User: The target is a bacterial Roadblock/LC7 domain-containing protein: MSGSNLVIHEEDHTTFVDLLDELREVSNARFIFLIDKNGQQLASVGEVETLDPTALASLTAGNVAATEGLAEMIGEGSFTTLYHEGEKDNLHISLIAEKMILLLIFDERSSLGLVRLRVSQHAETLATAVGEVLGRDQQESAGVGSSQESFSEITDDDIDALFG
The starting design is a 79-residue minibinder: GKIVLTKKDKRSLKNMFRYARRRGVKVDLKHPAFAKAIREHFQRYLDYIEKHGSKPSFFIYFLENEKEIIKDIREANAQ
Where do they meet?

Model: The binder's helices 1 and 2 hold the target's tail, including hydrophobic Ile154, Ile159, Leu162 and Phe163. Helices 1 and 3 also meet a helical target surface bearing Leu19 and acidic Asp18, Glu22 and Glu25. All structures and binding effects here come from prediction, not laboratory measurement. Each trial alters the binder and is compared with the reference, the best design so far.

User: What does leucine 5 to proline do?

Model: The modelled interaction is essentially unchanged, so the reference stays. Either residue in this loop touches the target's Phe163.

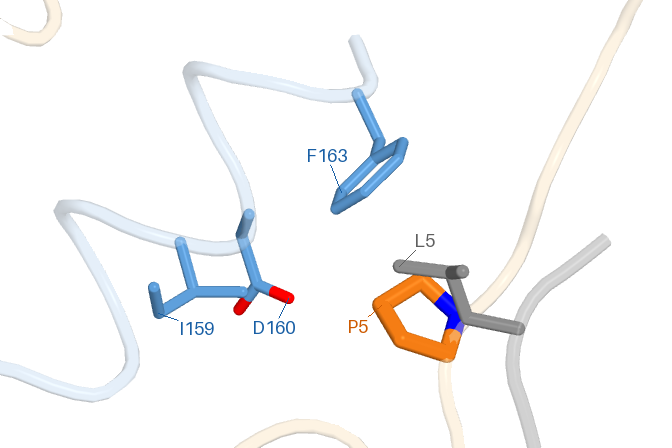
Leucine 5 to proline near target Ile159, Asp160 and Phe163, with the old side chain gray, the new orange and target residues blue. Each close-up shows one of several predicted models, with close polar atoms joined by dashes; the description keeps to bonds found in a majority of the models.

User: Asparagine 15 to valine, leucine 29 to alanine and isoleucine 38 to threonine?

Model: A predicted gain, and the new reference. The binder shifts, and helix 1 trades Asn15's glancing contacts for Val15 against the target's Leu19, a hydrophobic match. Loop residue Ala29 adds target Leu162, while Thr38 in helix 2 gives it up but keeps Phe163. No substitution can be credited alone.

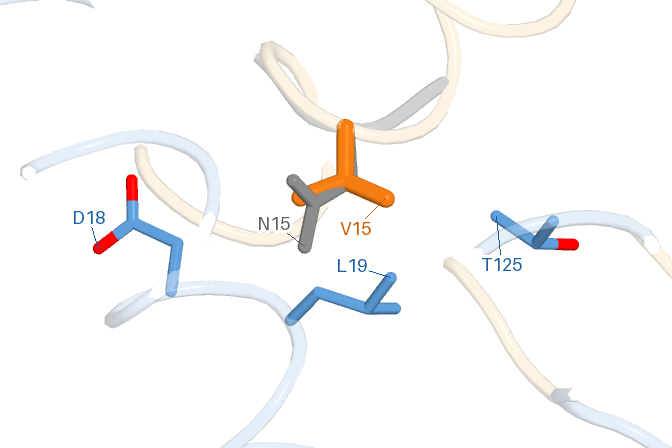
Asparagine 15 to valine near target Asp18, Leu19 and Thr125, with the old binder overlaid on the new pose.

User: Lysine 8 to arginine?

Model: A large predicted loss. Lys8 in helix 1 forms a salt bridge with the target's Glu25. Arginine keeps the charge, yet the binder can no longer be placed reliably, and the contacts don't say why.

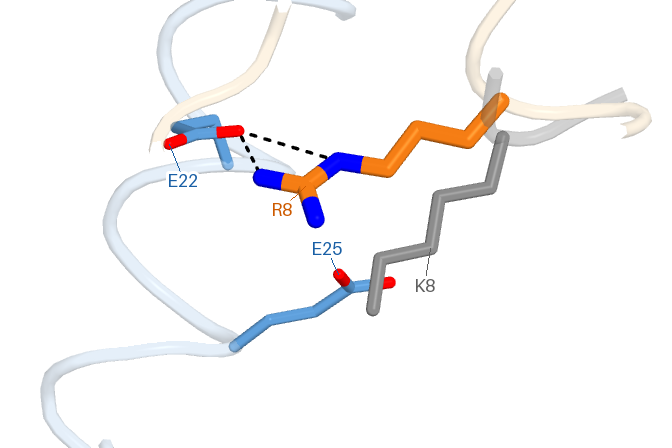
Lysine 8 to arginine near target Glu22 and Glu25.

User: Arginine 18 to glycine?

Model: This is predicted to destabilize the complex severely, leaving the pose uncertain. Arg18 in helix 1 touches the target's Thr15 and pairs with Glu132 and Glu153. Glycine offers no side chain and may also loosen the helix.

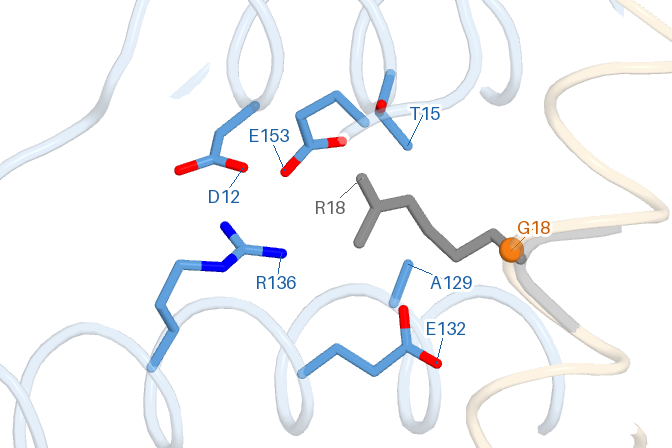
Arginine 18 to glycine, overlaid on the earlier pose, near target Thr15, Glu132 and Glu153.

User: Phenylalanine 17 to leucine with alanine 29 to aspartate?

Model: The modelled interaction gets weaker. Phe17 in helix 1 spans the target's Ile154, Ile159 and Leu162, whereas the smaller leucine reaches only Ile154. Asp29 also brings negative charge beside target Asp158. Either could hurt.

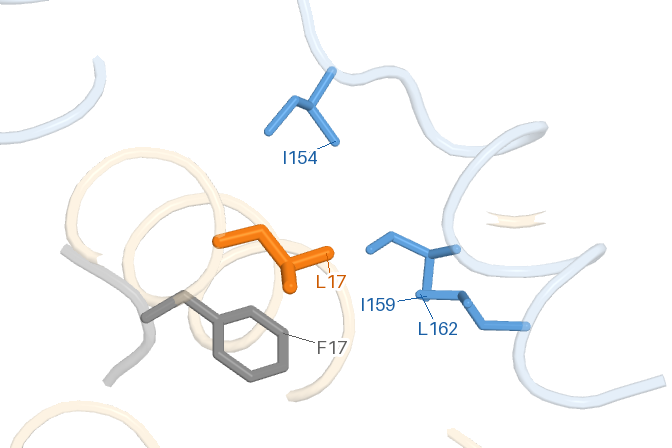
Phenylalanine 17 to leucine near target Ile154, Ile159 and Leu162.

User: Arginine 11 to tyrosine?

Model: The predicted loss is large, and no dependable pose emerges. Arg11 in helix 1 lies against the target's Asp18, an acidic setting that probably suits a positive side chain better than a neutral ring.

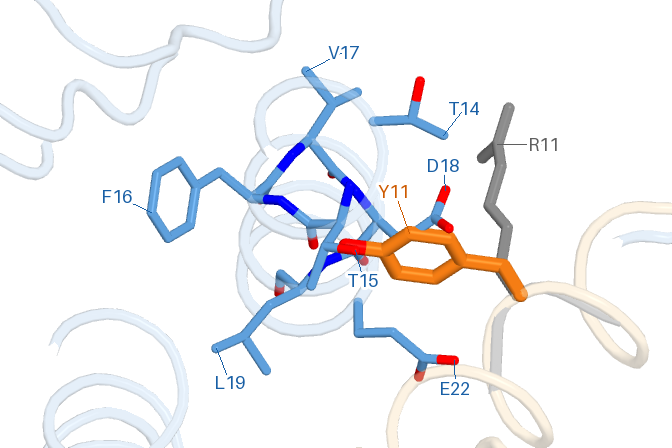
Arginine 11 to tyrosine, overlaid on the earlier pose, near target Asp18, Leu19 and Glu22.

User: Leucine 63 to lysine?

Model: It is predicted to stabilize the complex and becomes the reference. Leu63 in helix 3 only grazes the target's Gln121, while lysine rests against it, and binder Ile60 gains target Val26. A long chain with a charged tip plausibly suits this polar spot.

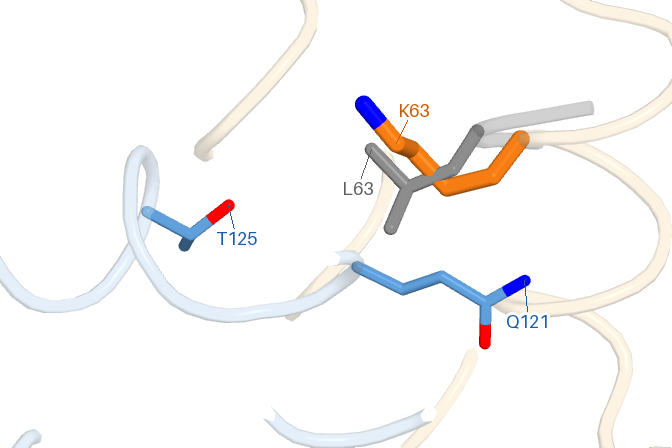
Leucine 63 to lysine near target Gln121 and Thr125.

User: Valine 27 to phenylalanine with proline 56 to glutamate?

Model: The modelled interaction gets stronger, and both loop substitutions carry forward. Val27 touches only the target's Ile154, but the larger ring also covers Asp158 and Leu162. Neither residue at 56 makes lasting contact, so Phe27 is the likelier cause, though it is not tested alone.

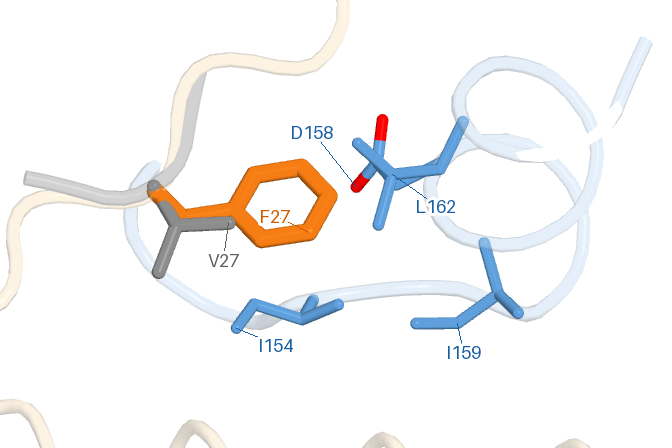
Valine 27 to phenylalanine near target Ile154, Asp158, Ile159 and Leu162.

User: Arginine 21 to aspartate with glutamate 56 to glutamine?

Model: Together they give a predicted loss. Arg21 in helix 1 forms a salt bridge with the target's Glu132, which negative aspartate cannot replace. Position 56 stays out of steady contact, so the charge reversal is the main suspect.

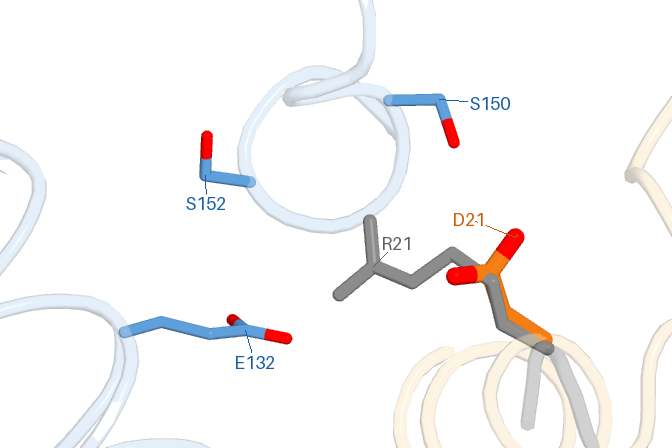
Arginine 21 to aspartate near target Glu132, Ser150 and Ser152.

User: Leucine 5 to proline, on the current reference?

Model: The predicted effect is negligible, and Leu5 stays. Proline preserves the contact with the target's Phe163, while contacts gained and lost elsewhere apparently balance.

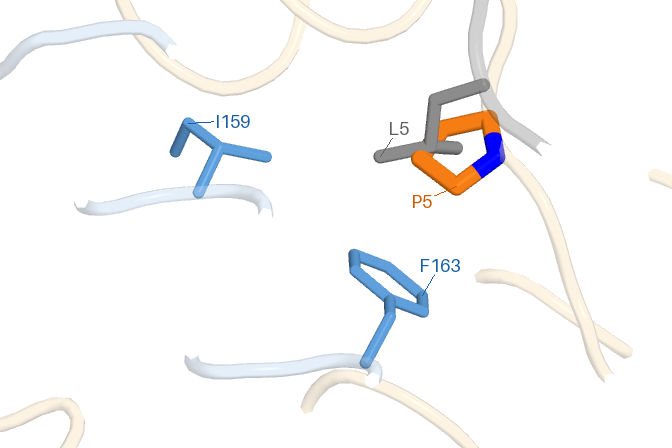
Leucine 5 to proline near target Ile159 and Phe163.

User: Serine 57 to phenylalanine?

Model: The modelled interaction gets much weaker. Ser57, in the loop before helix 3, hydrogen bonds to the target's Glu22. Phenylalanine touches Glu22 and Val26 but lacks a hydroxyl, and its bulk may disturb helix 1, where binder Lys14 loses its salt bridge to target Asp18.

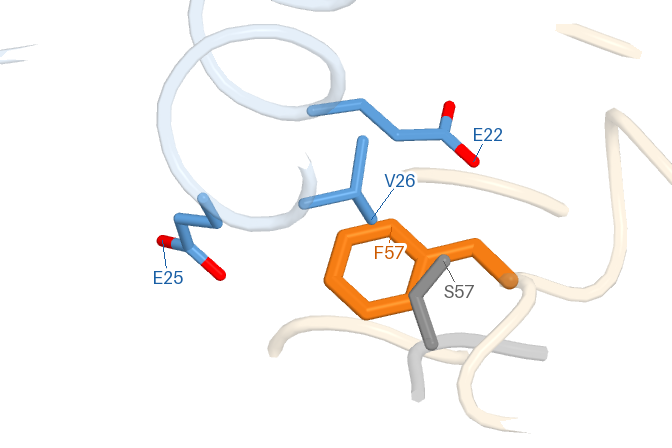
Serine 57 to phenylalanine near target Glu22, Glu25 and Val26.

User: Aspartate 28 to glutamate with lysine 63 to glutamate?

Model: The pair is predicted to destabilize the complex greatly. Loop position 28 only brushes the target's Leu162 either way. Glu63 still meets target Gln121, so its negative charge on an acidic target may be the problem, though the substitutions are not separated.

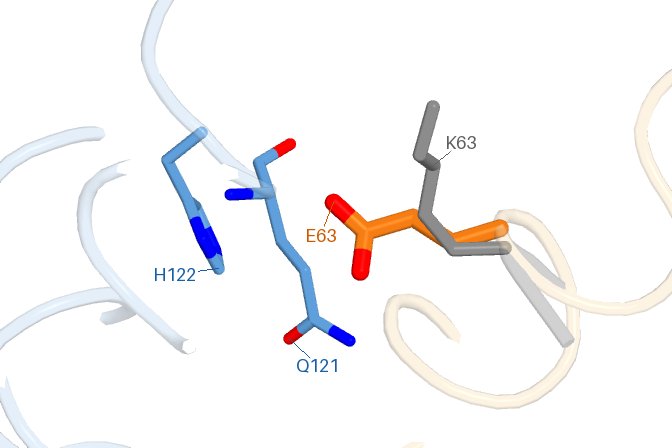
Lysine 63 to glutamate near target Gln121 and His122.

User: Arginine 18 to isoleucine?

Model: A large predicted loss. Arg18 now lies along the target's Thr15, Leu19, Thr125 and Ala129, pairing with Glu132 and Glu153. Isoleucine instead meets Thr128, Glu132 and Phe151, and its shorter, nonpolar side chain offers nothing to replace the salt bridges.

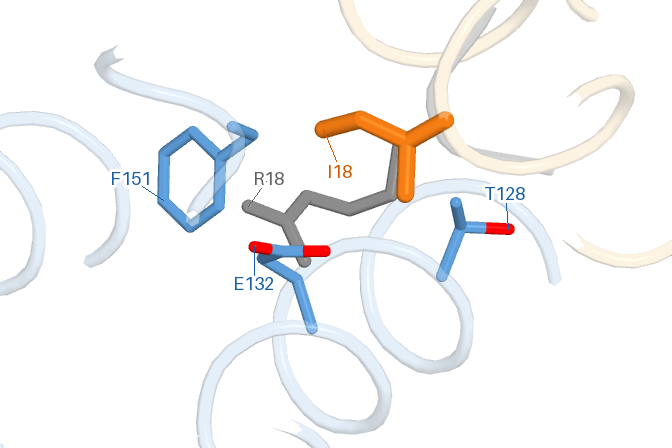
Arginine 18 to isoleucine near target Thr128, Glu132 and Phe151, with the old binder overlaid on the new pose.

User: Lysine 63 to serine?

Model: The modelled interaction gets far weaker. Serine only skims the target's Gln121 and Thr125, losing lysine's firmer contact. Polarity alone seems insufficient here without reach and positive charge.

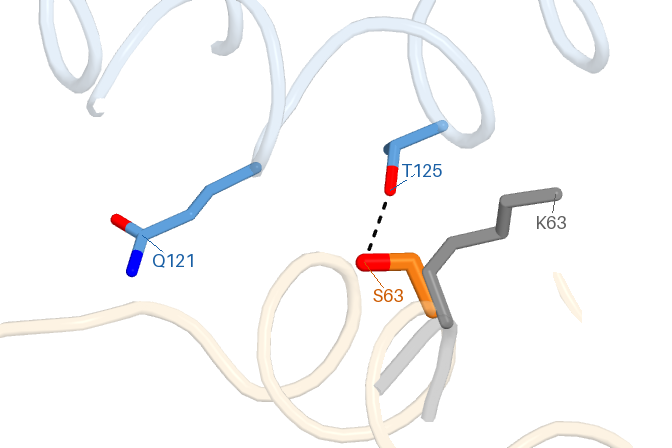
Lysine 63 to serine near target Gln121 and Thr125, with the old binder overlaid on the new pose.

User: Lysine 2 to valine, arginine 18 to tyrosine and threonine 38 to tyrosine?

Model: The combination brings a large predicted loss. Loop position 2 has no stable contact either way. Tyr18 trades salt bridges for hydrogen bonds to the target's Glu132 and Ala129 backbone. Tyr38 keeps target Leu162 but loses Phe163, perhaps through its bulk. This trial cannot apportion the blame.

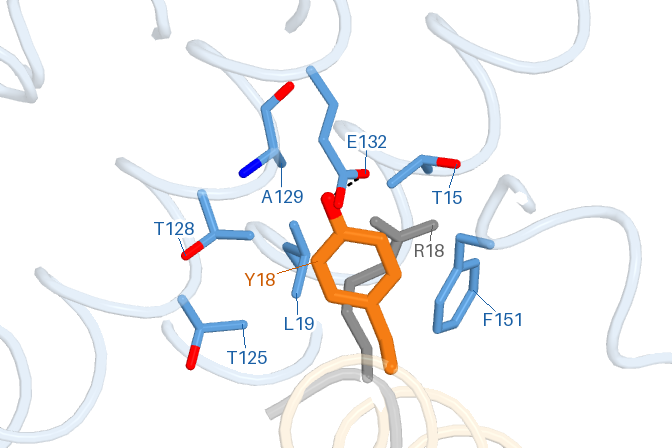
Arginine 18 to tyrosine near target Thr15, Ala129, Glu132 and Phe151.

User: Arginine 18 to tyrosine alone?

Model: A predicted gain, making this the reference. Without arginine's salt bridges, the ring nestles among the target's Thr15, Leu19, Phe151 and Ile154, with hydrogen bonds to Thr15 and the Ile154 backbone. Like arginine, and unlike glycine or isoleucine, tyrosine combines reach with a polar tip, and its ring probably fits these hydrophobic neighbors better. The previous loss therefore seems to depend on Val2, Tyr38 or both.

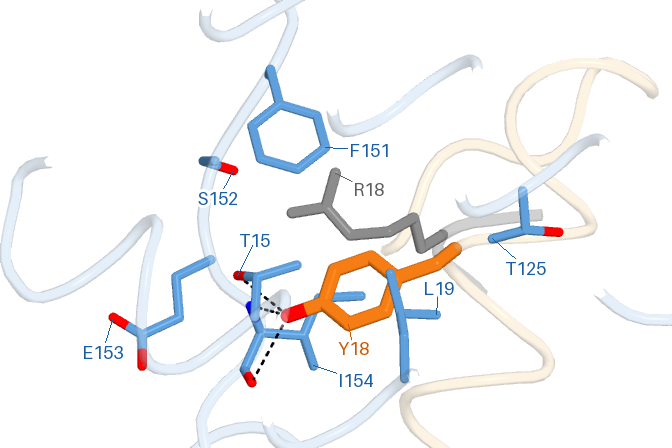
Arginine 18 to tyrosine near target Thr15, Leu19, Phe151 and Ile154.

User: Valine 15 to asparagine with tyrosine 18 to arginine?

Model: These reversions are predicted to destabilize the complex sharply. Arg18 pairs with the target's Asp18 but abandons Leu19, Phe151 and Ile154. Asn15 keeps target Leu19 and hydrogen bonds to the Asp18 backbone, but loses Glu22. The new polar bonds apparently cannot make up for the lost packing.

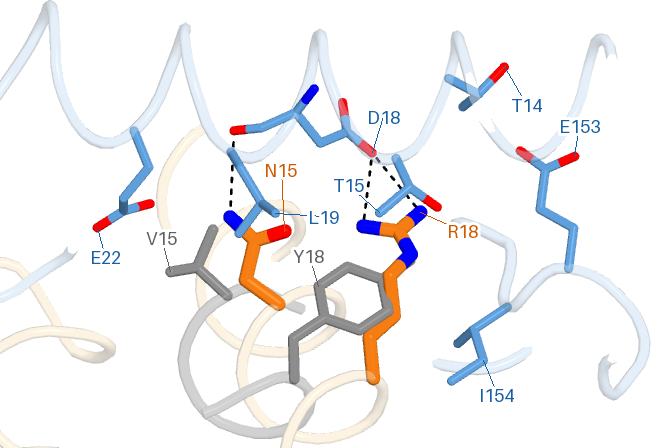
Tyrosine 18 to arginine and valine 15 to asparagine near target Thr15, Asp18, Leu19 and Ile154.

User: Which design is best overall?

Model: The one carrying Val15, Tyr18, Phe27, Ala29, Thr38, Glu56 and Lys63, a large predicted gain over the start with a confidently modelled interface: GKIVLTKKDKRSLKVMFYYARRRGVKFDAKHPAFAKATREHFQRYLDYIEKHGSKESFFIYFKENEKEIIKDIREANAQ

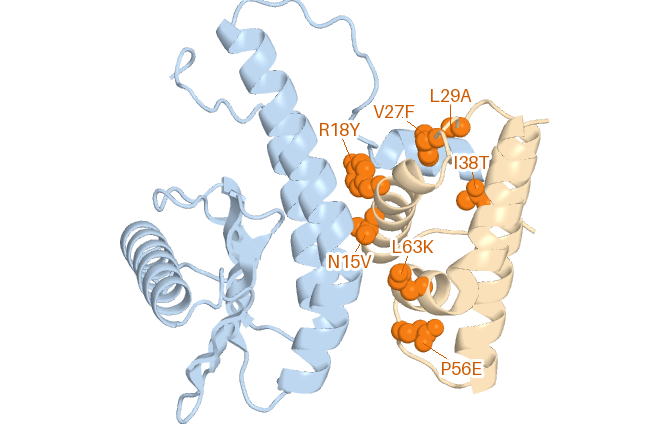
The final complex, with the target pale blue, the binder pale orange and side chains that differ from the start as orange spheres.

User: What does this target want from a binder?

Model: The predictions favor hydrophobic cover for its tail: binder Phe17 and Phe27 against target Ile154, Ile159 and Leu162, with binder Leu13, Thr38 and Phe42 around target Phe163. They favor tyrosine at binder position 18, linking the tail to target Thr15 and Leu19, probably helped by Val15.

For the target's acidic residues, they favor the binder's positive Lys8, Arg11 and Lys14 and the small hydroxyl of Ser57. Binder Lys63 supplies a long, positive side chain at target Gln121, while position 5 tolerates leucine or proline.

They disfavor arginine at binder position 8, tyrosine at 11, phenylalanine at 57, glycine or isoleucine at 18 and serine at 63. Less certainly, because these come with other substitutions, they argue against shrinking Phe17, enlarging Thr38 to tyrosine, or placing negative charge at 21, 29 or 63.